Target, the two component regulator propeller from Phocaeicola coprocola (possibly a single domain of it): MYIIFILWGCGEKEKTGNLGETKLYFDERLSSISADGDSAFWIGSEAGDIWYMKQRRLQPYNIGADRIYKVVTDSVLSDVRICWIGIRNSGLQKWALGEENVRLVEKYPICNKGCNYSVYDILLTDKKVYVATSQGLYAMSHSEKDSLKLIFLQITVKLHVPVSRLS

Starting binder, a 117-residue nanobody: QVQLQESGGGLVQPGGSLRLSCAASGFTLGDGANRWYRQAPGEEREFVAFISASGDLINYADSVKGRFTISRDNGKNTLYLQMNSLKPEDTAVYFCVARINDFSLSWGQGTQVTVSS

Predicted structure:
């Protein structure tokens, strides 16, 4: 069984040398950075703000959230980015982020009683969404009508134990 | 000079209501998104409610949804939080937070809300 606990990164290390000498100063604490291709990236803050940075242009998105741990682009439709967002105490959410509007697409609970959970990291593959949470590692397929399920990578240590060990 | 001044906090019994106000000066609240945060003793600040610049997107923390209502009066340059069905766990200092520009937030000094159990 593999259990992944993700505890935050430091945030600042760094600026990219490829962006030239321009420094961006934020008067709030930043909580995440995620590449989006080779020339763009997402920035998240502890106050629940999100920016998309491309070609030295910064697009803010205010979605009304808590601390942002991760933003990942799922797809782009015209001028709208469909994104997975990992949030403190608000779980995994999918949002549509456009130039003039933002819209919640879906929230993904992990328990029947609406327990709060945090999402620290998100990994998209062709077929699955993997999610590192305060409650363990979860996954679901990208196909519709799926839900997050706790992943157990159980390593069975098979000792050659005779039947007499039954008990 | 940019300033946010909260008011309307106080002591209230469980099940009661309070309306918090946040008056802004030196800038226009409706030009950016506005928020309420709260902080209980010994806890980190937590998100409570959000209203976008246009007013078209409103969002709440799950713990207050259905009980709290955020609103903004652009004519008075004032943000509000109507708090109904208050519970002891709503006891906290409540902060008004406004987006000043793409990179900066302004925080009020906070107003105490106490819900006696």
């Amino acid at each position: 069984m593999y259990i992944i606990f993700i505890l935050w990164g430091c945030g600042e290390k760094e600026k990219t040398g490829n962006l030239g000498e321009t420094k961006l100063y934020f008067d709030e604490r930043l909580s995440s950075i995620s590449a989006d291709g080779d020339s763009a990236f997402w920035i998240g803050s502890e106050a629940g703000d999100i920016w998309y940075m491309k070609q030295r242009r910064l697009q803010p998105y205010n979605i009304g959230a808590d601390r942002i741990y991760k933003v990942v682009t799922d797809s782009v439709l015209s001028d709208v980015r469909i994104c997975w967002i990992g949030i403190r105490n608000s779980g995994l959410q999918k949002w549509a982020l456009g130039e003039e509007n933002v819209r919640l697409v879906e929230k993904y609970p992990i328990c029947n009683k609406g327990c709060n959970y945090s999402v620290y990291d998100i990994l998209l593959t062709d077929k699955k969404v993997y999610v590192a949470t305060s409650q363990g590692l979860y996954a679901m397929s990208h196909s519709e009508k799926d839900s997050l399920k706790l992943i157990f990578l159980q390593i069975t240590v098979k000792l050659h134990v005779p039947v007499s060990r039954l008990s | 000079q940019v300033q946010l001044q909260e008011s309307g906090g106080g002591l209230v019994q469980p099940g009661g209501s309070l309306r918090l106000s946040c008056a802004a000066s030196g800038f226009t609240l409706g030009d950016g998104a506005n928020r309420w945060y709260r902080q209980a003793p010994g806890e980190e600040r937590e998100f409570v409610a959000f209203i976008s610049a246009s007013g078209d997107l409103i969002n709440y923390a799950d713990s207050v949804k259905g009980r709290f209502t955020i609103s903004r009066d652009n004519g008075k340059n004032t943000l509000y939080l109507q708090m109904n069905s208050l519970k002891p766990e709503d006891t906290a200092v409540y902060f008004c937070v406004a987006r000043i520009n793409d990179f900066s937030l302004s925080w009020g000094q906070g107003t105490q809300v106490t819900v006696s159990s």

The site spans strands and loops of the target. It offers acidic side chains (Asp27, Glu28, Asp49), hydrophobic ones (Phe26, Trp51, Leu58, Pro60, Trp95), a loop running from Asn62 to Asp66, and basic residues (Arg67, Arg88, Lys107). The nanobody meets it with all three CDRs and part of its framework.

Every structure here is computed, and every effect on binding is a prediction rather than a measurement. Each mutant is built on the running best and compared with it. Mutations are always in the binder, and numbering is sequential along each chain, with no antibody scheme.

## Arg35Phe + Arg99Lys

Arg35 in CDR1 forms a salt bridge with target Asp49, while Arg99 in CDR3 pairs with both Asp49 and Glu28. Changing the two is predicted to destabilize the complex severely, leaving no reliable binding mode. Lysine keeps its charge but phenylalanine cannot pair with an acid, making position 35 the likelier culprit.

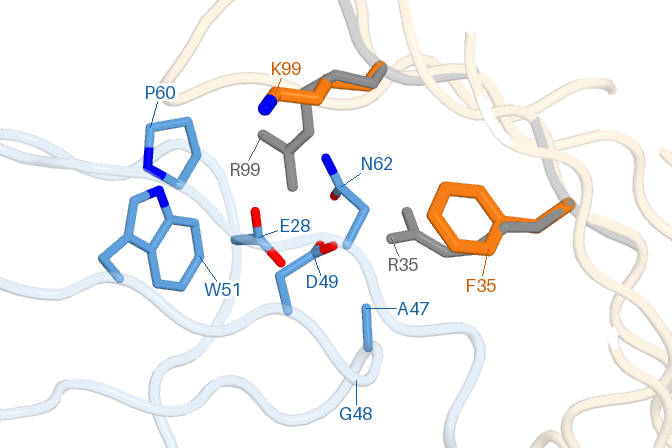
Arg35Phe + Arg99Lys laid onto the starting pose near target Glu28 and Asp49, with old side chains gray, new ones orange and target residues blue. Only one of the repeated predictions is pictured each time, with dashes for its possible hydrogen bonds; the text goes by what most predictions agree on, which may be fewer bonds.

## Phe50Leu + Ser104Thr + Leu105Lys

Phe50 in CDR2 lies against target Asn62, Ile63 and Gly64. In CDR3, Ser104 grazes target Asp27 and Leu105 rests on Glu28. This set is expected to hurt badly, and the binder's placement becomes uncertain. Losing a flat ring against the target loop may matter, but the three effects cannot be separated.

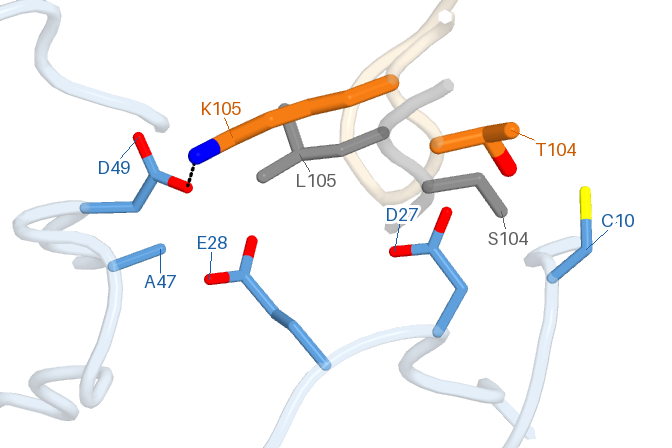
Ser104Thr and Leu105Lys beside target Asp27 and Glu28.

## Arg99Lys + Phe103Ile

Arg99 bridges the two target acids. Phe103, also in CDR3, contacts target Phe26 and Leu58 and makes a backbone hydrogen bond with Asp27. Predicted stability is essentially unchanged, so the starting design stays.

Lys99 keeps both salt bridges, which strengthens the case against Arg35Phe in the first mutant. Ile103 touches target Leu24 and Phe26, though it loses the backbone bond.

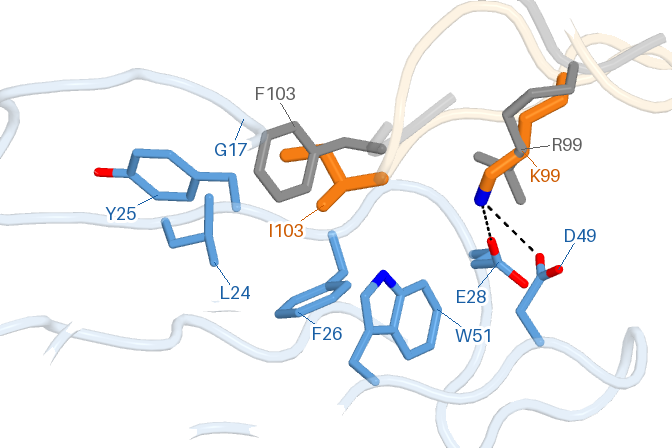
Arg99Lys + Phe103Ile with target Leu24, Phe26, Glu28 and Asp49.

## Leu57Ile + Arg99Leu + Leu105Phe

Leu57 in CDR2 sits against target Ile63 and Trp95, while Arg99 and Leu105 both meet target Glu28. The trio is predicted to destabilize the complex greatly, and no convincing arrangement emerges. Leaving two acids without the positive charge at 99 is a plausible cause, although the other mutations may contribute.

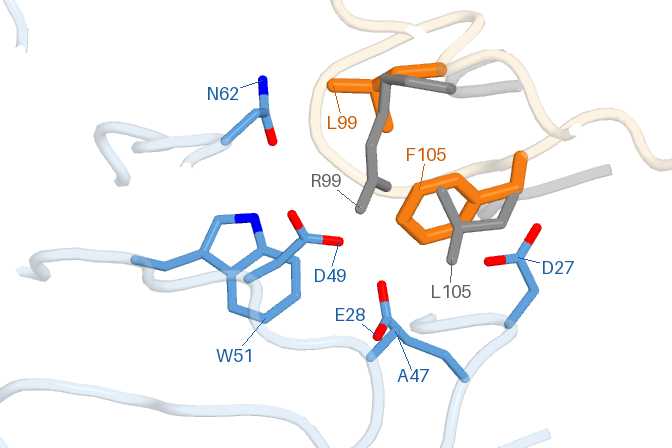
Arg99Leu and Leu105Phe near target Asp27, Glu28 and Asp49.

## Leu29Ile + Leu57Phe

Leu29 in CDR1 has no lasting contact with the target, and Leu57 touches target Ile63 and Trp95. This pair is expected neither to help nor to hurt, and is not kept. Ile29 stays out of the interface, while Phe57 retains Trp95 but loses Ile63. Position 57 appears to have room for a ring without profiting from it.

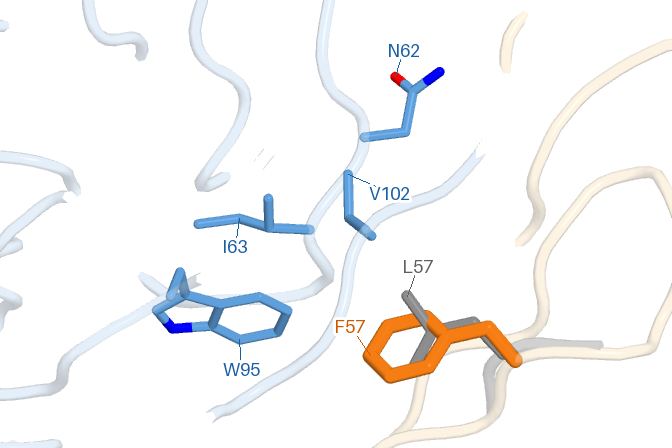
Leu57Phe beside target Ile63 and Trp95.

## Arg99Thr + Phe103Val

These mutations replace the arginine that pairs with target Glu28 and Asp49 and the ring that contacts target Phe26 and Leu58. Together they are expected to hurt considerably, with no dependable model of the complex. Threonine is short and uncharged, so lost salt bridges are again a reasonable explanation. Valine may also be too small for its patch.

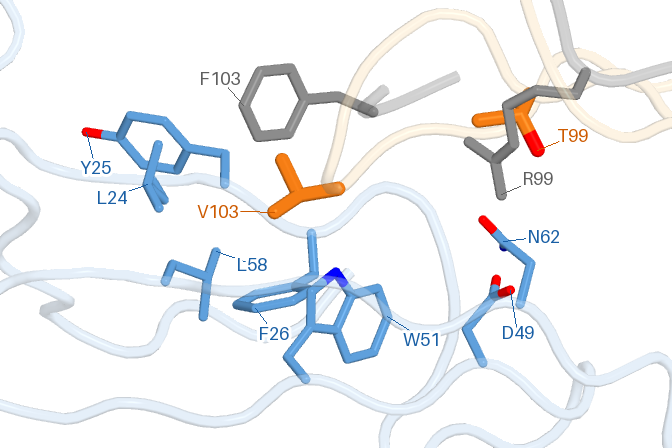
Arg99Thr + Phe103Val among target Phe26, Asp49 and Leu58.

## Arg99Pro + Asp102Asn

Arg99 changes alongside CDR3's Asp102, which rests on target Pro60 and hydrogen-bonds to Trp51 through a backbone group. The prediction is a strongly destabilized complex with no settled orientation. Proline removes the charge at 99 and restricts the backbone, so it seems more disruptive than the modest step from aspartate to asparagine.

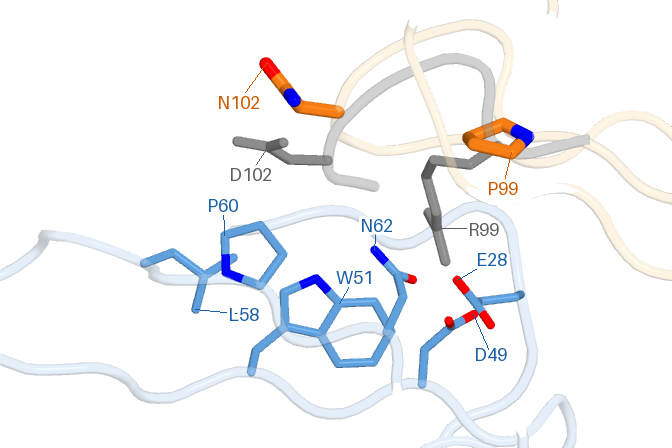
Arg99Pro + Asp102Asn laid onto the starting pose near target Glu28, Asp49, Trp51 and Pro60.

## Ala33Pro + Phe50Leu + Leu57Arg

Ala33 in CDR1 only brushes target Asn62. Phe50 covers the target's Asn62 to Gly64 stretch, and Leu57 touches Ile63 and Trp95. The combination is expected to hurt a great deal, and the binder cannot be placed with confidence. Any of the three could be responsible: proline constrains CDR1, leucine covers less of the loop, and arginine brings charge to a hydrophobic patch.

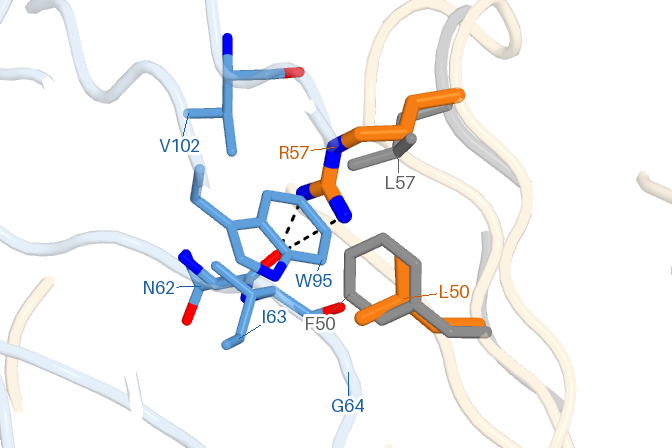
Phe50Leu and Leu57Arg facing target Asn62, Ile63, Gly64 and Trp95.

## Ala33Phe + Leu57Phe

Rings replace Ala33, at the edge of target Asn62, and Leu57, next to target Ile63 and Trp95. They are predicted to destabilize the complex sharply, leaving its geometry unresolved. Since Phe57 was tolerated earlier, suspicion falls on Phe33, which may be too bulky for its position.

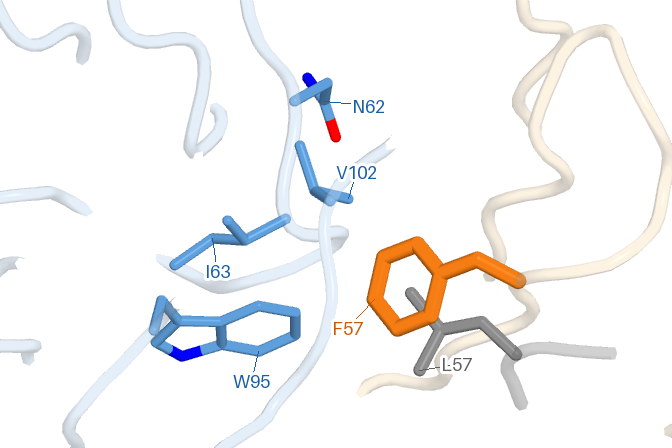
Leu57Phe near target Asn62, Ile63 and Trp95.

## Phe103Leu + Ser104His

Phe103 contacts target Phe26 and Leu58 and bonds to the backbone of Asp27, a residue that Ser104 hardly reaches. This mutant is expected to help, and it becomes the running best.

Leu103 gives up Leu58 but keeps Phe26 and the backbone bond that isoleucine lost. His104 lies against Asp27 and hydrogen-bonds to it, while binder Arg35 gains a hydrogen bond to the backbone of target Ala47. CDR3 may be seated better, though neither mutation can take sole credit.

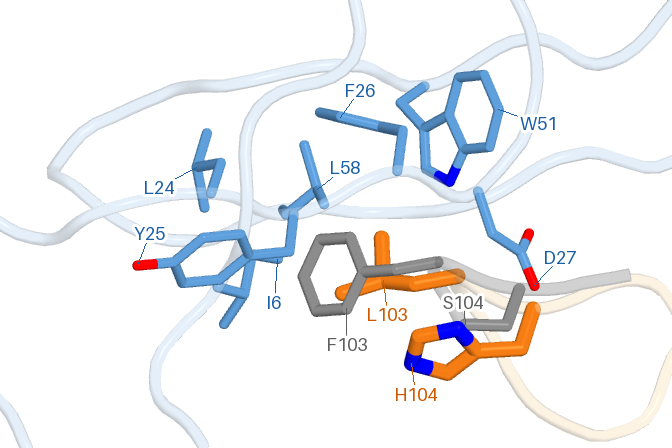
Phe103Leu + Ser104His with target Phe26, Asp27 and Leu58.

## Arg99Lys + Asp102Ile

On the new background, the mutations fall on Arg99, the partner of target Glu28 and Asp49, and on Asp102, beside target Trp51 and Pro60. The pair is predicted to stabilize the complex, and both are carried forward.

Lys99 preserves the salt bridges. Ile102 keeps the backbone hydrogen bond to Trp51 and the Pro60 contact, and adds target Ile4. Binder Arg35 also picks up a hydrogen bond to target Asn62. A hydrophobic side chain probably suits Pro60's surroundings better than an acid does, although Ile102 is not tested alone.

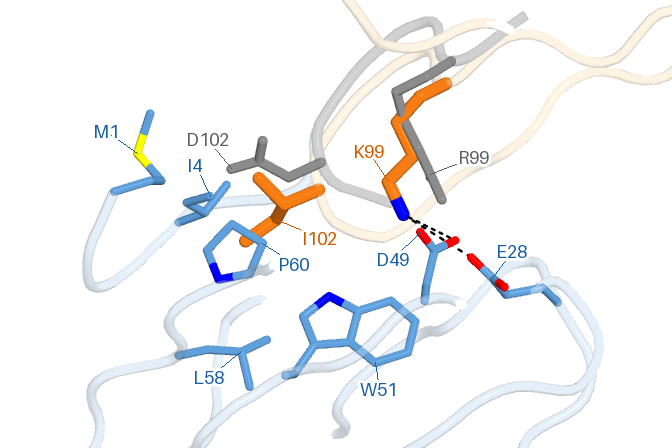
Arg99Lys + Asp102Ile with target Ile4, Glu28, Asp49, Trp51 and Pro60.

## Phe50Met + Leu57Gln + Leu105Ile

Phe50 and Leu57 share target Ile63, and Leu105 leans on target Glu28. Replacing all three is expected to hurt severely, and no trustworthy binding mode remains. Flexible methionine and polar glutamine may weaken the CDR2 packing, but the cause is not isolated.

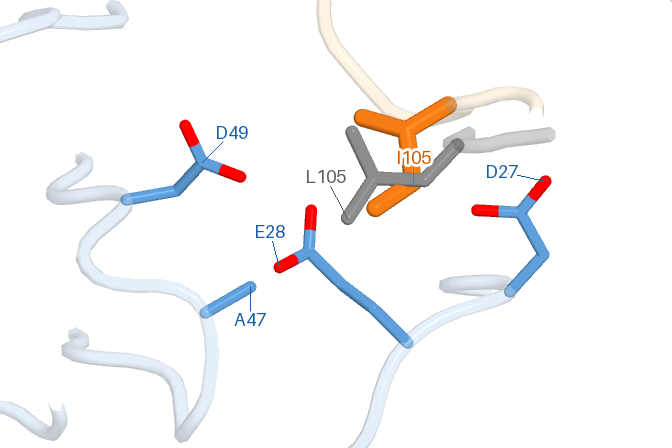
Leu105Ile next to target Asp27 and Glu28.

## Phe50Leu + Ile102Phe + Leu105Arg

Phe50 lines the target's Asn62 to Gly64 stretch, Ile102 touches target Ile4, Pro60 and Trp51, and Leu105 meets Glu28. A large destabilization is predicted, with no clear placement of the binder. Arginine could in principle pair with Glu28, but any such benefit fails to rescue a mutant that again lacks Phe50.

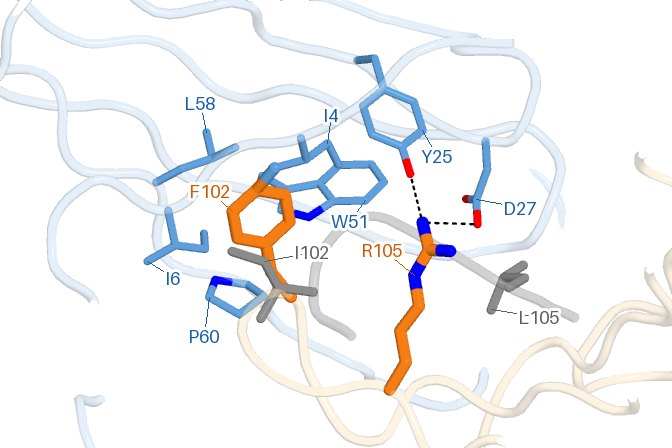
Ile102Phe and Leu105Arg near target Ile4, Asp27, Trp51 and Pro60.

## Ile102Phe + Leu103Phe + Leu105Ile

All three positions are in CDR3. Ile102 contacts target Ile4, Pro60 and Trp51, Leu103 now contacts target Ile6 and Phe26, and Leu105 rests on Glu28. The mutant is expected to hurt substantially.

Phe102 keeps only Pro60, losing the Trp51 hydrogen bond, and Phe103 moves to target Leu7, Leu24 and Leu58. Ile105 retains Glu28 and adds a backbone hydrogen bond to Asp27. Two adjacent rings may push the loop out of its preferred position.

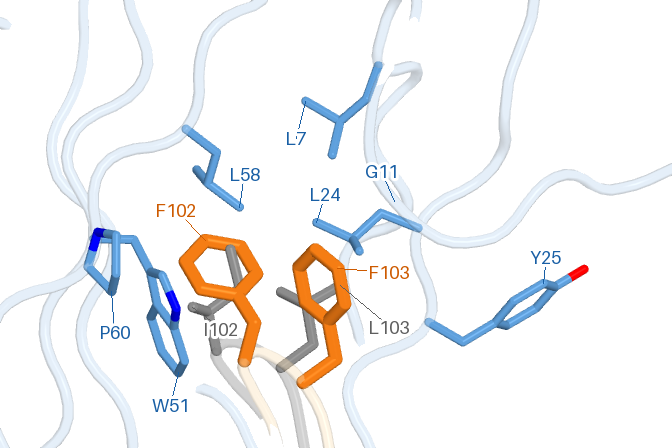
Ile102Phe and Leu103Phe among target Leu7, Leu24, Trp51, Leu58 and Pro60.

## Ala33Thr + Lys99Arg + His104Ser

In the running best, Ala33 lies against target Asn62, Lys99 bridges Glu28 and Asp49, and His104 rests on Asp27. These mutations, two of them reversions, are predicted to stabilize the complex and are kept.

Thr33 still contacts Asn62, Arg99 makes the same salt bridges, and Ser104 only skims Asp27. The contacts do not explain the gain, but histidine at 104 is evidently dispensable here.

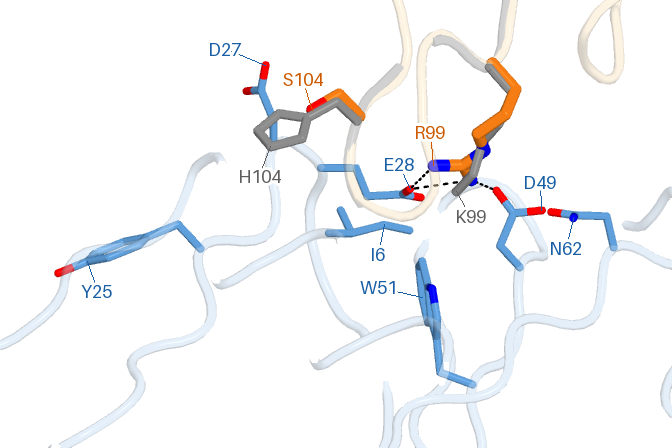
Lys99Arg and His104Ser near target Asp27, Glu28 and Asp49.

## The resulting design

The best design overall carries Ala33Thr + Asp102Ile + Phe103Leu. It is predicted to form a far more stable complex than the start, with a confidently modelled interface.

Its sequence: QVQLQESGGGLVQPGGSLRLSCAASGFTLGDGTNRWYRQAPGEEREFVAFISASGDLINYADSVKGRFTISRDNGKNTLYLQMNSLKPEDTAVYFCVARINILSLSWGQGTQVTVSS

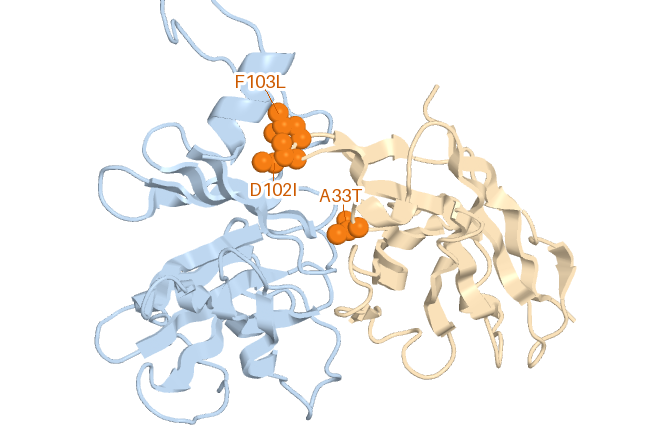
The whole final complex, with the target pale blue, the binder pale orange and the side chains that differ from the start as orange spheres.

## What this target wants

The predictions favor positive charge facing target Glu28 and Asp49: arginine at binder position 35, and arginine or lysine at 99. In CDR3 they favor medium-sized aliphatic side chains, with Ile102 on target Pro60 and Leu103 on Phe26, along with backbone hydrogen bonds to Trp51 and Asp27. Position 104 accepts serine or histidine.

Against the target's Asn62 to Gly64 stretch, they favor a small residue at 33, phenylalanine at 50 and a hydrophobic residue at 57. The binder's framework also contributes, though it was never varied. Tyr37 bonds to the backbone of target Ala47 and Ala65, Phe47 covers target Gly64 to Asp66, Glu44 pairs with target Arg67 and Arg88, and Asp62 pairs with target Lys107.

The predictions argue against removing the charge at 35 or 99, placing phenylalanine at 33 or 102, and replacing Phe50 or Leu105. Each of these changes came with other mutations, so they are warnings rather than isolated effects.